# Designing a minibinder against a DUF3024 protein

The binder covers a loop-rich surface of a DUF3024 domain-containing protein from Desulfuromonadia. This surface includes a largely nonpolar loop carrying an aspartate, a charged strand followed by a tyrosine, and the C-terminal tail, whose backbone offers hydrogen-bond partners. All structures and binding effects here are computed estimates that await experimental testing.

Target sequence: MALPELVKRSVETKLQRYCEQKVPSDVPLRILYTLRGNSVTIIESRPHYCENDRWVEVPVAQFRFSPEQRLWSLYWADRNLRWHPYEGLDPDPKIETLLQEIDRDPTCIFWG

Starting binder, 86 residues: MAWTRSLRPPLPDDSGRPVVRVALRSDEGEVVRLLFRGDASRSAPEVFEEVMRLVEELAGERTVAEIEAIAASQPGLSNNPDGRYQ

Predicted starting complex, target first:
């Protein structure tokens, strides 16, 4: 089920701001998001370090919204791109809480 | 004590110098974050190989304080406690 329209607009605004503010101006790195259904995926887009002019997209984090509970849950991707619940943060009603957690990255699991 | 290491592939800065982010995590959950900035004359793969060798040496039998002290004295290497993209 898709997010309610007011929730979707608020989420997209916050995600856009985070992705824009996260990008250093002096490196060719982009932070992007996708929103599909109730899931947001944070993606790092960067140049390939060996192959000239090749760019790669790496999934970093995923936020999953439960409409029943009205809570966001944080997931991380292992090296095989399988998603796992993040144990360092309980589900939270505010997406900002999840954004702050991945930004802090206290376990080095998101940005490495 | 064993250190698990995570290295992000190099990105060039605005001067073209390869920059590598490094995180070291101990079995006890301690984390040390470092940044390596290579010489502009070196290629990204060369810098990445150098950082891998350096990090393997750092990940030996050392404390957080020892690693941070080495990072402060090693050319090109610095502590990155906030873990920011720079």
């Amino acid at each position: 089920m898709a997010l309610p329209e007011l929730v979707k607009r608020s989420v997209e605004t916050k995600l856009q701001r985070y992705c824009e503010q996260k990008v250093p101006s002096d490196v060719p790195l982009r932070i992007l998001y996708t929103l599909r259904g109730n899931s947001v995926t944070i993606i790092e887009s960067r140049p390939h370090y060996c192959e000239n002019d090749r760019w790669v997209e790496v999934p970093v984090a995923q936020f999953r919204f439960s409409p029943e509970q009205r809570l966001w849950s944080l997931y991380w991707a292992d090296r095989n791109l399988r998603w796992h619940p993040y144990e360092g943060l309980d589900p939270d009603p505010k997406i900002e809480t999840l954004l702050q957690e991945i930004d802090r990255d206290p376990t080095c699991i998101f940005w490495g | 004590m064993a250190w698990t290491r995570s290295l992000r592939p190099p990105l060039p800065d605005d001067s073209g110098r390869p920059v590598v982010r490094v995180a070291l995590r101990s079995d006890e959950g301690e984390v040390v974050r470092l940044l390596f900035r290579g010489d502009a004359s070196r290629s990204a793969p060369e810098v990445f190989e150098e950082v891998m060798r350096l990090v393997e040496e750092l990940a030996g039998e050392r404390t957080v304080a020892e690693i941070e002290a080495i990072a402060a004295s090693q050319p090109g290497l610095s502590n990155n406690p906030d873990g920011r993209y720079q």

Each step modifies the parent sequence, meaning the best design so far. Changes always refer to the binder, and target residues are labelled as such.

## The target's tail and the binder's aromatic contacts

Step 1 combines S6E, V22A, F48I and R84Q. S6 hydrogen-bonds to the backbone of target G112, F48 rests against target Y49, R84 lies near target K22, and V22 has no steady contact. The variant underperforms in silico. Its placement on the target is uncertain, and no single change can be blamed.

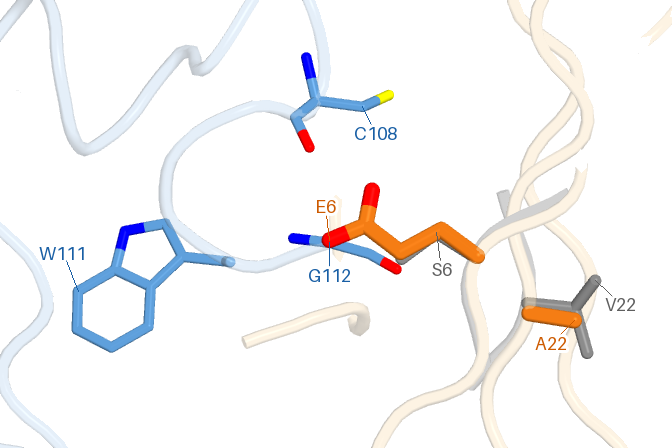
S6E and V22A overlaid on the parent's pose near target C108, W111 and G112, with old side chains gray, new ones orange and target residues blue. These views use one predicted model apiece and draw its polar contacts as dashes; a bond that most other predictions lack is treated as absent in the text.

Step 2 makes only F48K, replacing the ring that meets target Y49. The modelled interaction gets weaker, and no reliable pose emerges. A flexible, charged lysine is probably a poor substitute for an aromatic surface here.

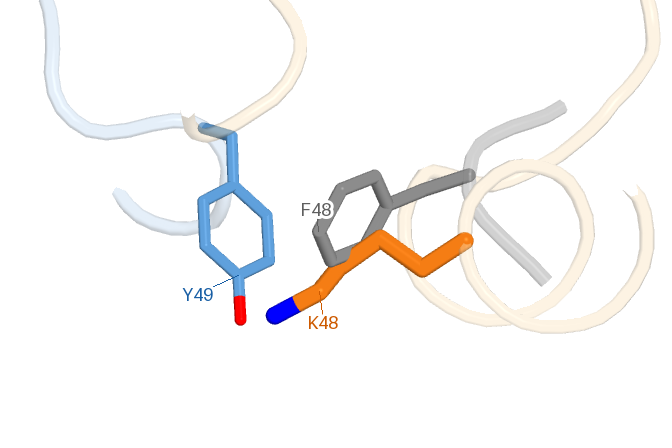
F48K beside target Y49.

In step 3, Y85Q replaces a tyrosine lying against target P24 and L29. The change is predicted to be harmful. The new contacts are unresolved, but glutamine likely covers these nonpolar residues less well than a ring does.

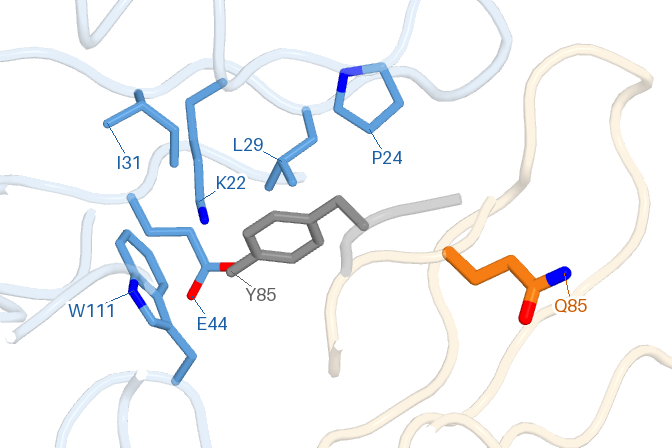
Y85Q overlaid on the parent's pose near target P24, L29 and W111.

Step 4 pairs R25K with V31L. R25 touches target T107 and hydrogen-bonds to its backbone, while V31 meets target C108. The pair underperforms in silico and has no well-defined pose. Both changes preserve chemical class, so side-chain shape may matter at one or both positions.

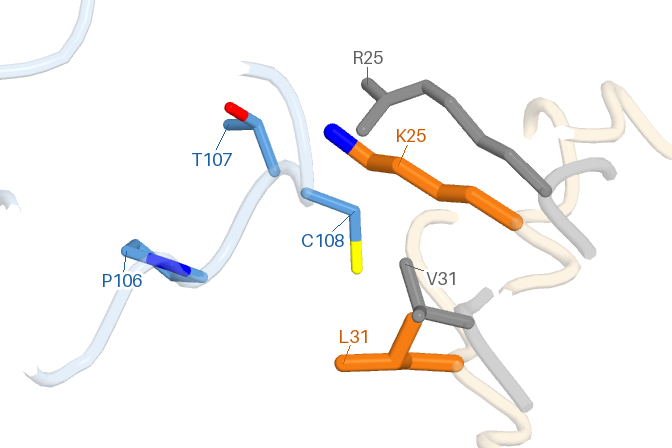
V31L and R25K near target P106, T107 and C108.

Step 5 introduces S6R, A40P, V55A and Q86D. S6 bonds to the backbone of target G112, Q86 grazes target P24 and D26, and the other two lack steady contacts. This variant outperforms the start by a wide margin in silico, and all four changes enter the parent sequence.

R6 now lies against target C108 and I109, and D86 touches target D26 despite their like charges. P40 and A55 remain out of contact. Elsewhere, R8 and R33 gain hydrogen bonds to the backbone of target F110 and G112, respectively, and A44 reaches target Y49. Fuller engagement of the tail is a plausible explanation, although this step isolates no single change.

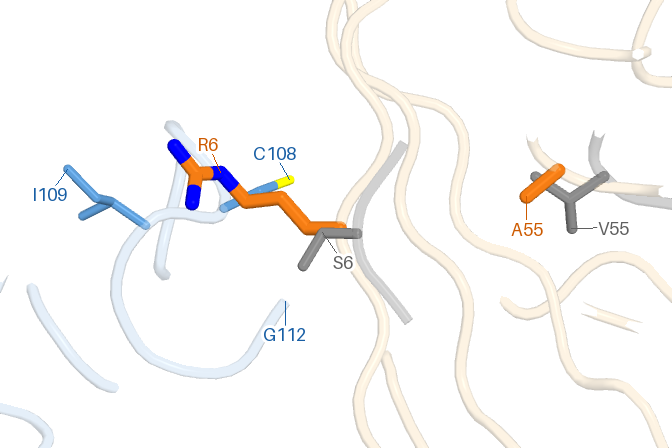
S6R and V55A, shown with target C108, I109 and G112.

Step 6 applies V31F and Y85W. V31 contacts target C108, while Y85 now sits against target P24 and V27 and hydrogen-bonds to target R46. The modelled interaction gets much weaker. F31 keeps the valine's partner, but W85 settles against target V27, L29 and W111 without the hydrogen bond, and D14 loses its backbone bond to target D26. The added bulk may displace neighbouring contacts.

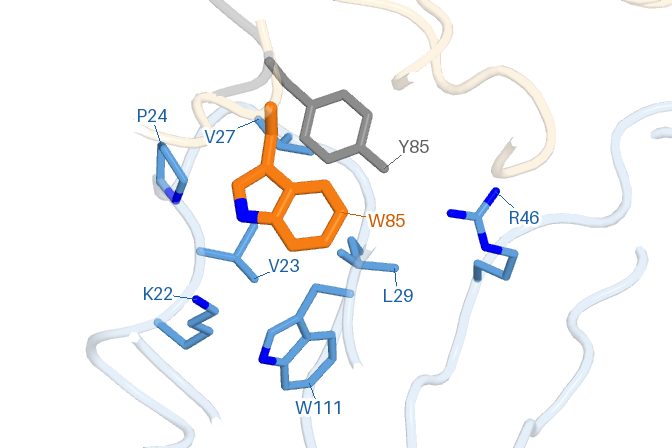
Y85W among target P24, V27, L29, R46 and W111.

Step 7 makes the single reversion R6S, removing the arginine that lies along target C108 and I109. This is predicted to be very harmful, and the pose becomes uncertain. The gain in step 5 therefore appears to depend on R6, perhaps because serine is too short to span this part of the tail.

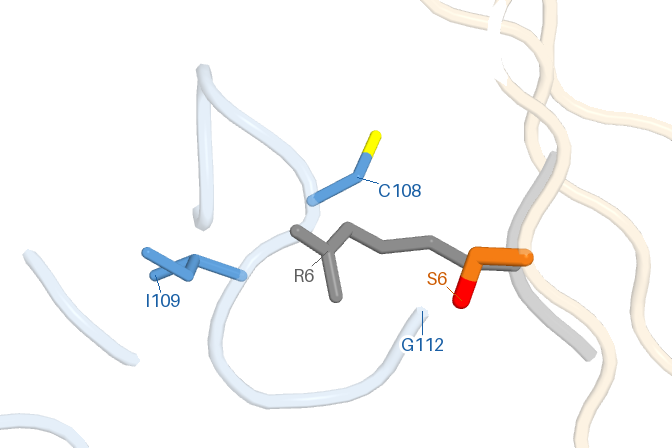
R6S beside target C108, I109 and G112.

## The binder's proline-rich segment and outlying positions

In step 8, G76D alters a loop glycine with no steady target contact. The variant underperforms severely in silico and cannot be placed reliably. Contacts do not explain this, though the loop may need a backbone shape that favors glycine.

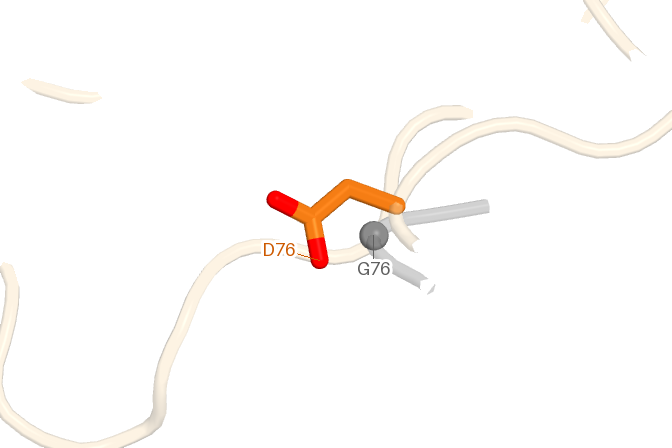
G76D, with no target residue close enough to draw.

Step 9 rewrites a continuous stretch with P10K, L11W, P12F and D13L. P10 meets target Y49, L11 nestles among target V27, L29, R46 and P47, P12 touches target P28, and D13 skims target D26 and V27. The modelled interaction becomes far weaker, with no dependable pose. Tryptophan may overfill the leucine's site, and losing two prolines may loosen the segment.

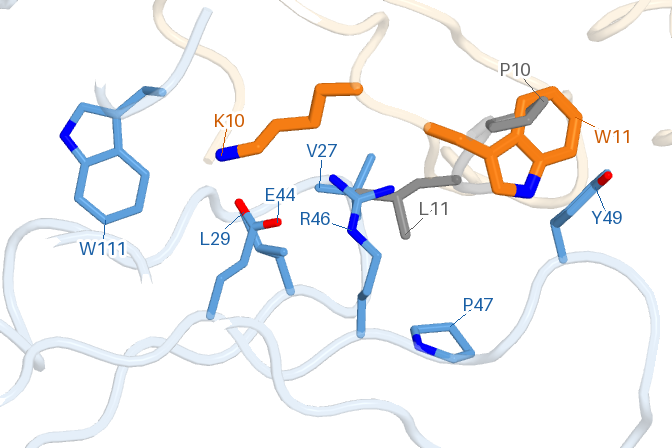
L11W and P10K overlaid on the parent's pose near target V27, L29, R46 and Y49.

Step 10 combines R6S, P12R, P45S and D86Q. R6 contacts the target's tail, P12 target P28, P45 target Y49 and C50, and D86 target D26. The set is predicted to be very harmful, and its contacts are unresolved. R6S alone could account for that, so little follows about the others.

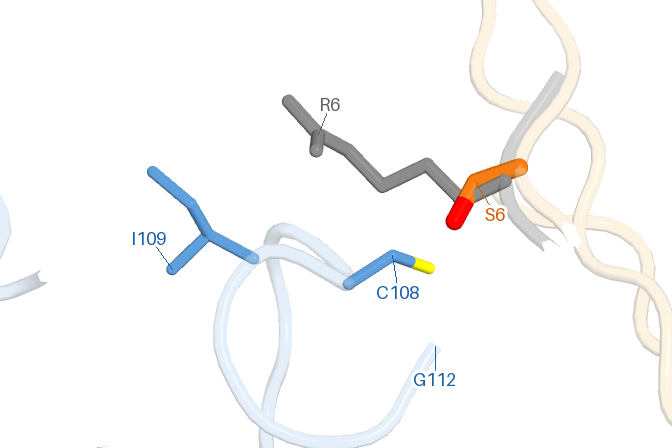
R6S overlaid on the parent's pose beside target C108, I109 and G112.

Step 11 makes P9Q and V32I. P9 lies against target Y49 and hydrogen-bonds through its backbone to target R46, whereas V32 has no steady contact. The variant greatly underperforms in silico and lacks a clear pose. Proline may hold the loop in shape for that bond, although an effect of V32I cannot be excluded.

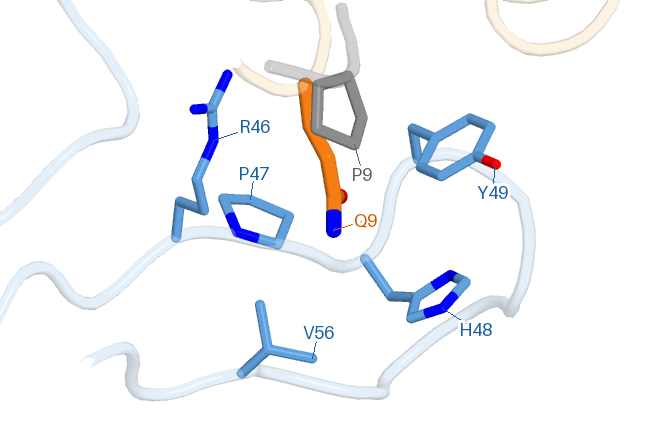
P9Q near target R46, P47 and Y49.

## The target's aspartate loop and neighbouring sites

Step 12 brings together R6S, P12R, D14E and D86Q. R6 meets the target's tail and P12 target P28. Both aspartates touch target D26, with D14 also bonding to it backbone to backbone. The modelled interaction gets much weaker. E14 retains that bond, but S6, R12 and Q86 only brush the target, and R33 loses its bond to target G112. A new salt bridge from R37 to target D26 apparently cannot offset the reduced tail contact.

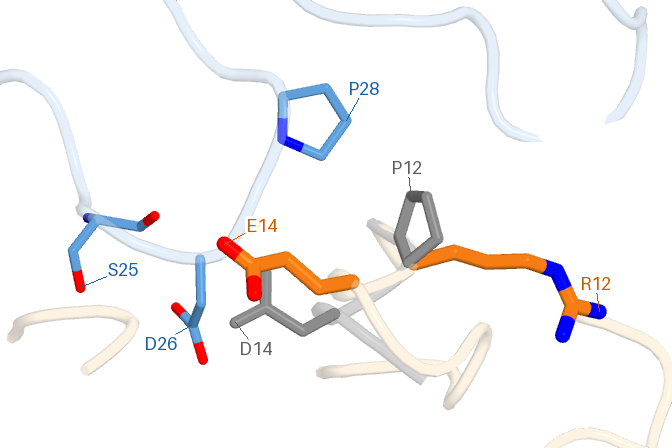
D14E and P12R beside target S25, D26 and P28.

Step 13 applies R6S, P9Q, L11F and P45D, at positions that together contact target C108 and I109, V27 and L29, and the region around target R46 and Y49. The combination is predicted to be strongly harmful and gives no trustworthy pose. Loss of R6 is again a sufficient explanation, leaving the other effects unknown.

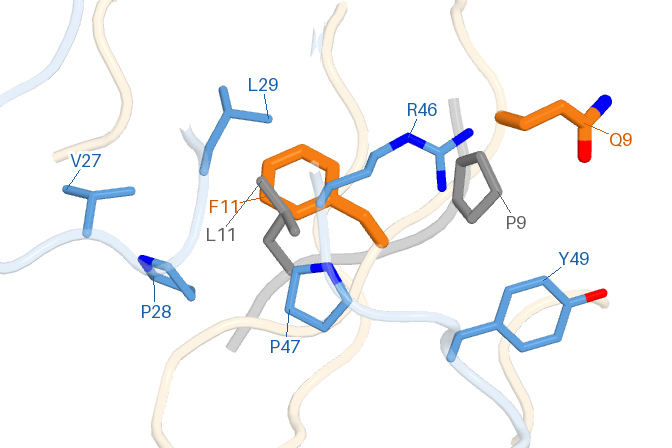
L11F and P9Q near target V27, L29, R46 and Y49.

Step 14 pairs D14Y, beside target D26, with F48M, against target Y49. The variant underperforms by a large margin in silico. Y14 keeps the backbone bond and also reaches target V27 and P28, but M48 makes no steady contact and Y85 loses its bond to target R46. These losses probably outweigh the added packing.

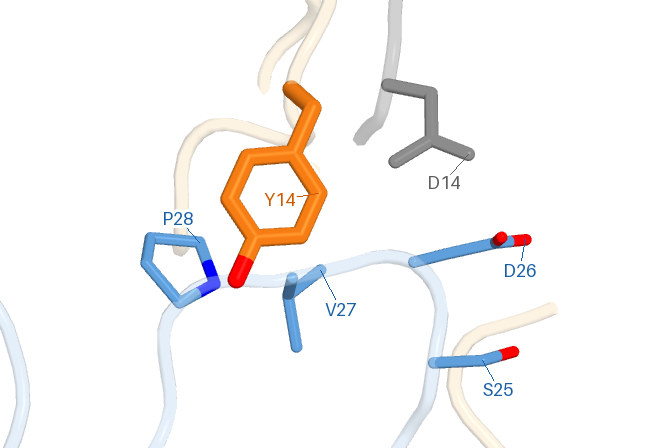
D14Y beside target D26, V27 and P28.

Step 15 makes D14K and E61D. D14 places a negative charge near target D26, while E61 has no steady contact. The pair is predicted to be helpful, and both changes join the parent sequence. K14 preserves the backbone bond and adds a salt bridge to target D26, while D61 stays out of contact. Replacing repulsion with attraction is the likely reason, though D14K is not tested alone.

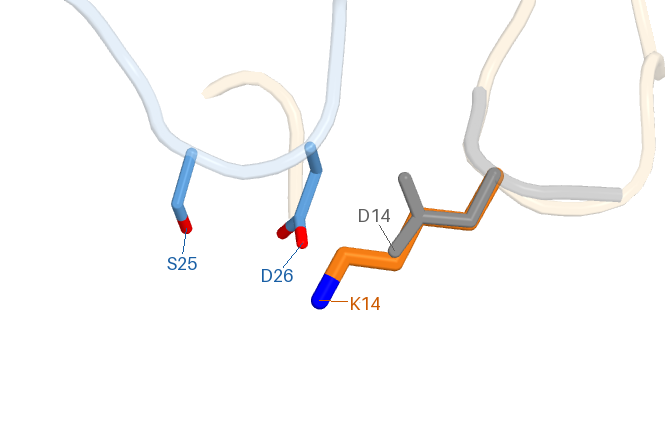
D14K beside target S25 and D26.

In step 16, P12L replaces the proline resting on target P28. The modelled interaction gets stronger, and the change is carried forward. L12 only grazes target D26, V27 and P28, so its contacts do not explain the gain.

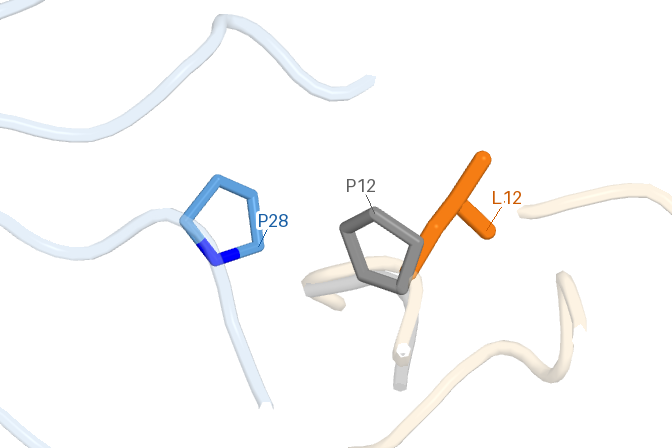
P12L beside target P28.

## The binder's arginines along the target's tail

Step 17 combines R6K, R21E, R25Q and F48Y. R6 contacts target C108 and I109, R21 bonds to the backbone of target W111, R25 touches target T107 and C108, and F48 meets target Y49. The variant greatly underperforms the parent sequence in silico. Y48 keeps its partner, and K6 and Q25 bond to the tail's backbone, but E21 scarcely reaches target W111 and R8 loses its bond to target F110. The tail may favor arginine's reach and multiple hydrogen-bond donors.

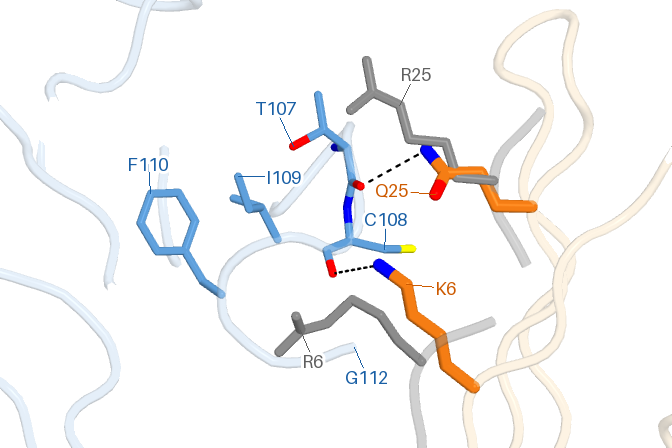
R6K and R25Q near target T107, C108, I109 and G112.

## What the target favors

The best design overall comes from step 16. It carries S6R, P12L, D14K, A40P, V55A, E61D and Q86D, far outperforms the start in silico, and has a confidently predicted interface.

Final binder: MAWTRRLRPPLLDKSGRPVVRVALRSDEGEVVRLLFRGDPSRSAPEVFEEVMRLAEELAGDRTVAEIEAIAASQPGLSNNPDGRYD

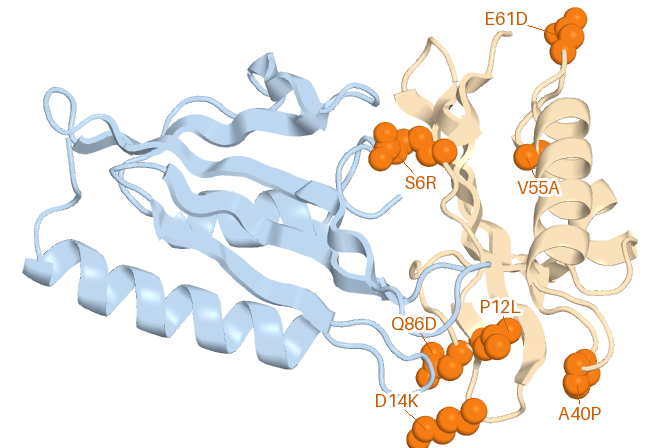
The final complex, with the target pale blue, the binder pale orange and side chains that differ from the start as orange spheres.

The predictions favor arginines along the target's tail. R6 has the most direct support, while R8, R21 and R33 also hydrogen-bond to the tail's backbone, and R8 and R33 form salt bridges with target E44 and D105, respectively. R25 and the compact A23 and V31 surround target C108.

Near target Y49, the models favor rings: P9, P10, P45 and an aromatic F48. The target's aspartate loop appears to suit a leucine at binder position 11 and a tyrosine at 85, with leucine preferred over proline at 12. Lysine at 14 complements target D26, although the final model shows backbone hydrogen bonds and packing there without the salt bridge.

The single changes argue against serine at binder position 6, lysine at 48, glutamine at 85 and aspartate at 76, even though the last lies outside the interface. Combined changes suggest, less firmly, avoiding extra bulk at 11, 31 and 85 and the removal of several tail-facing arginines at once.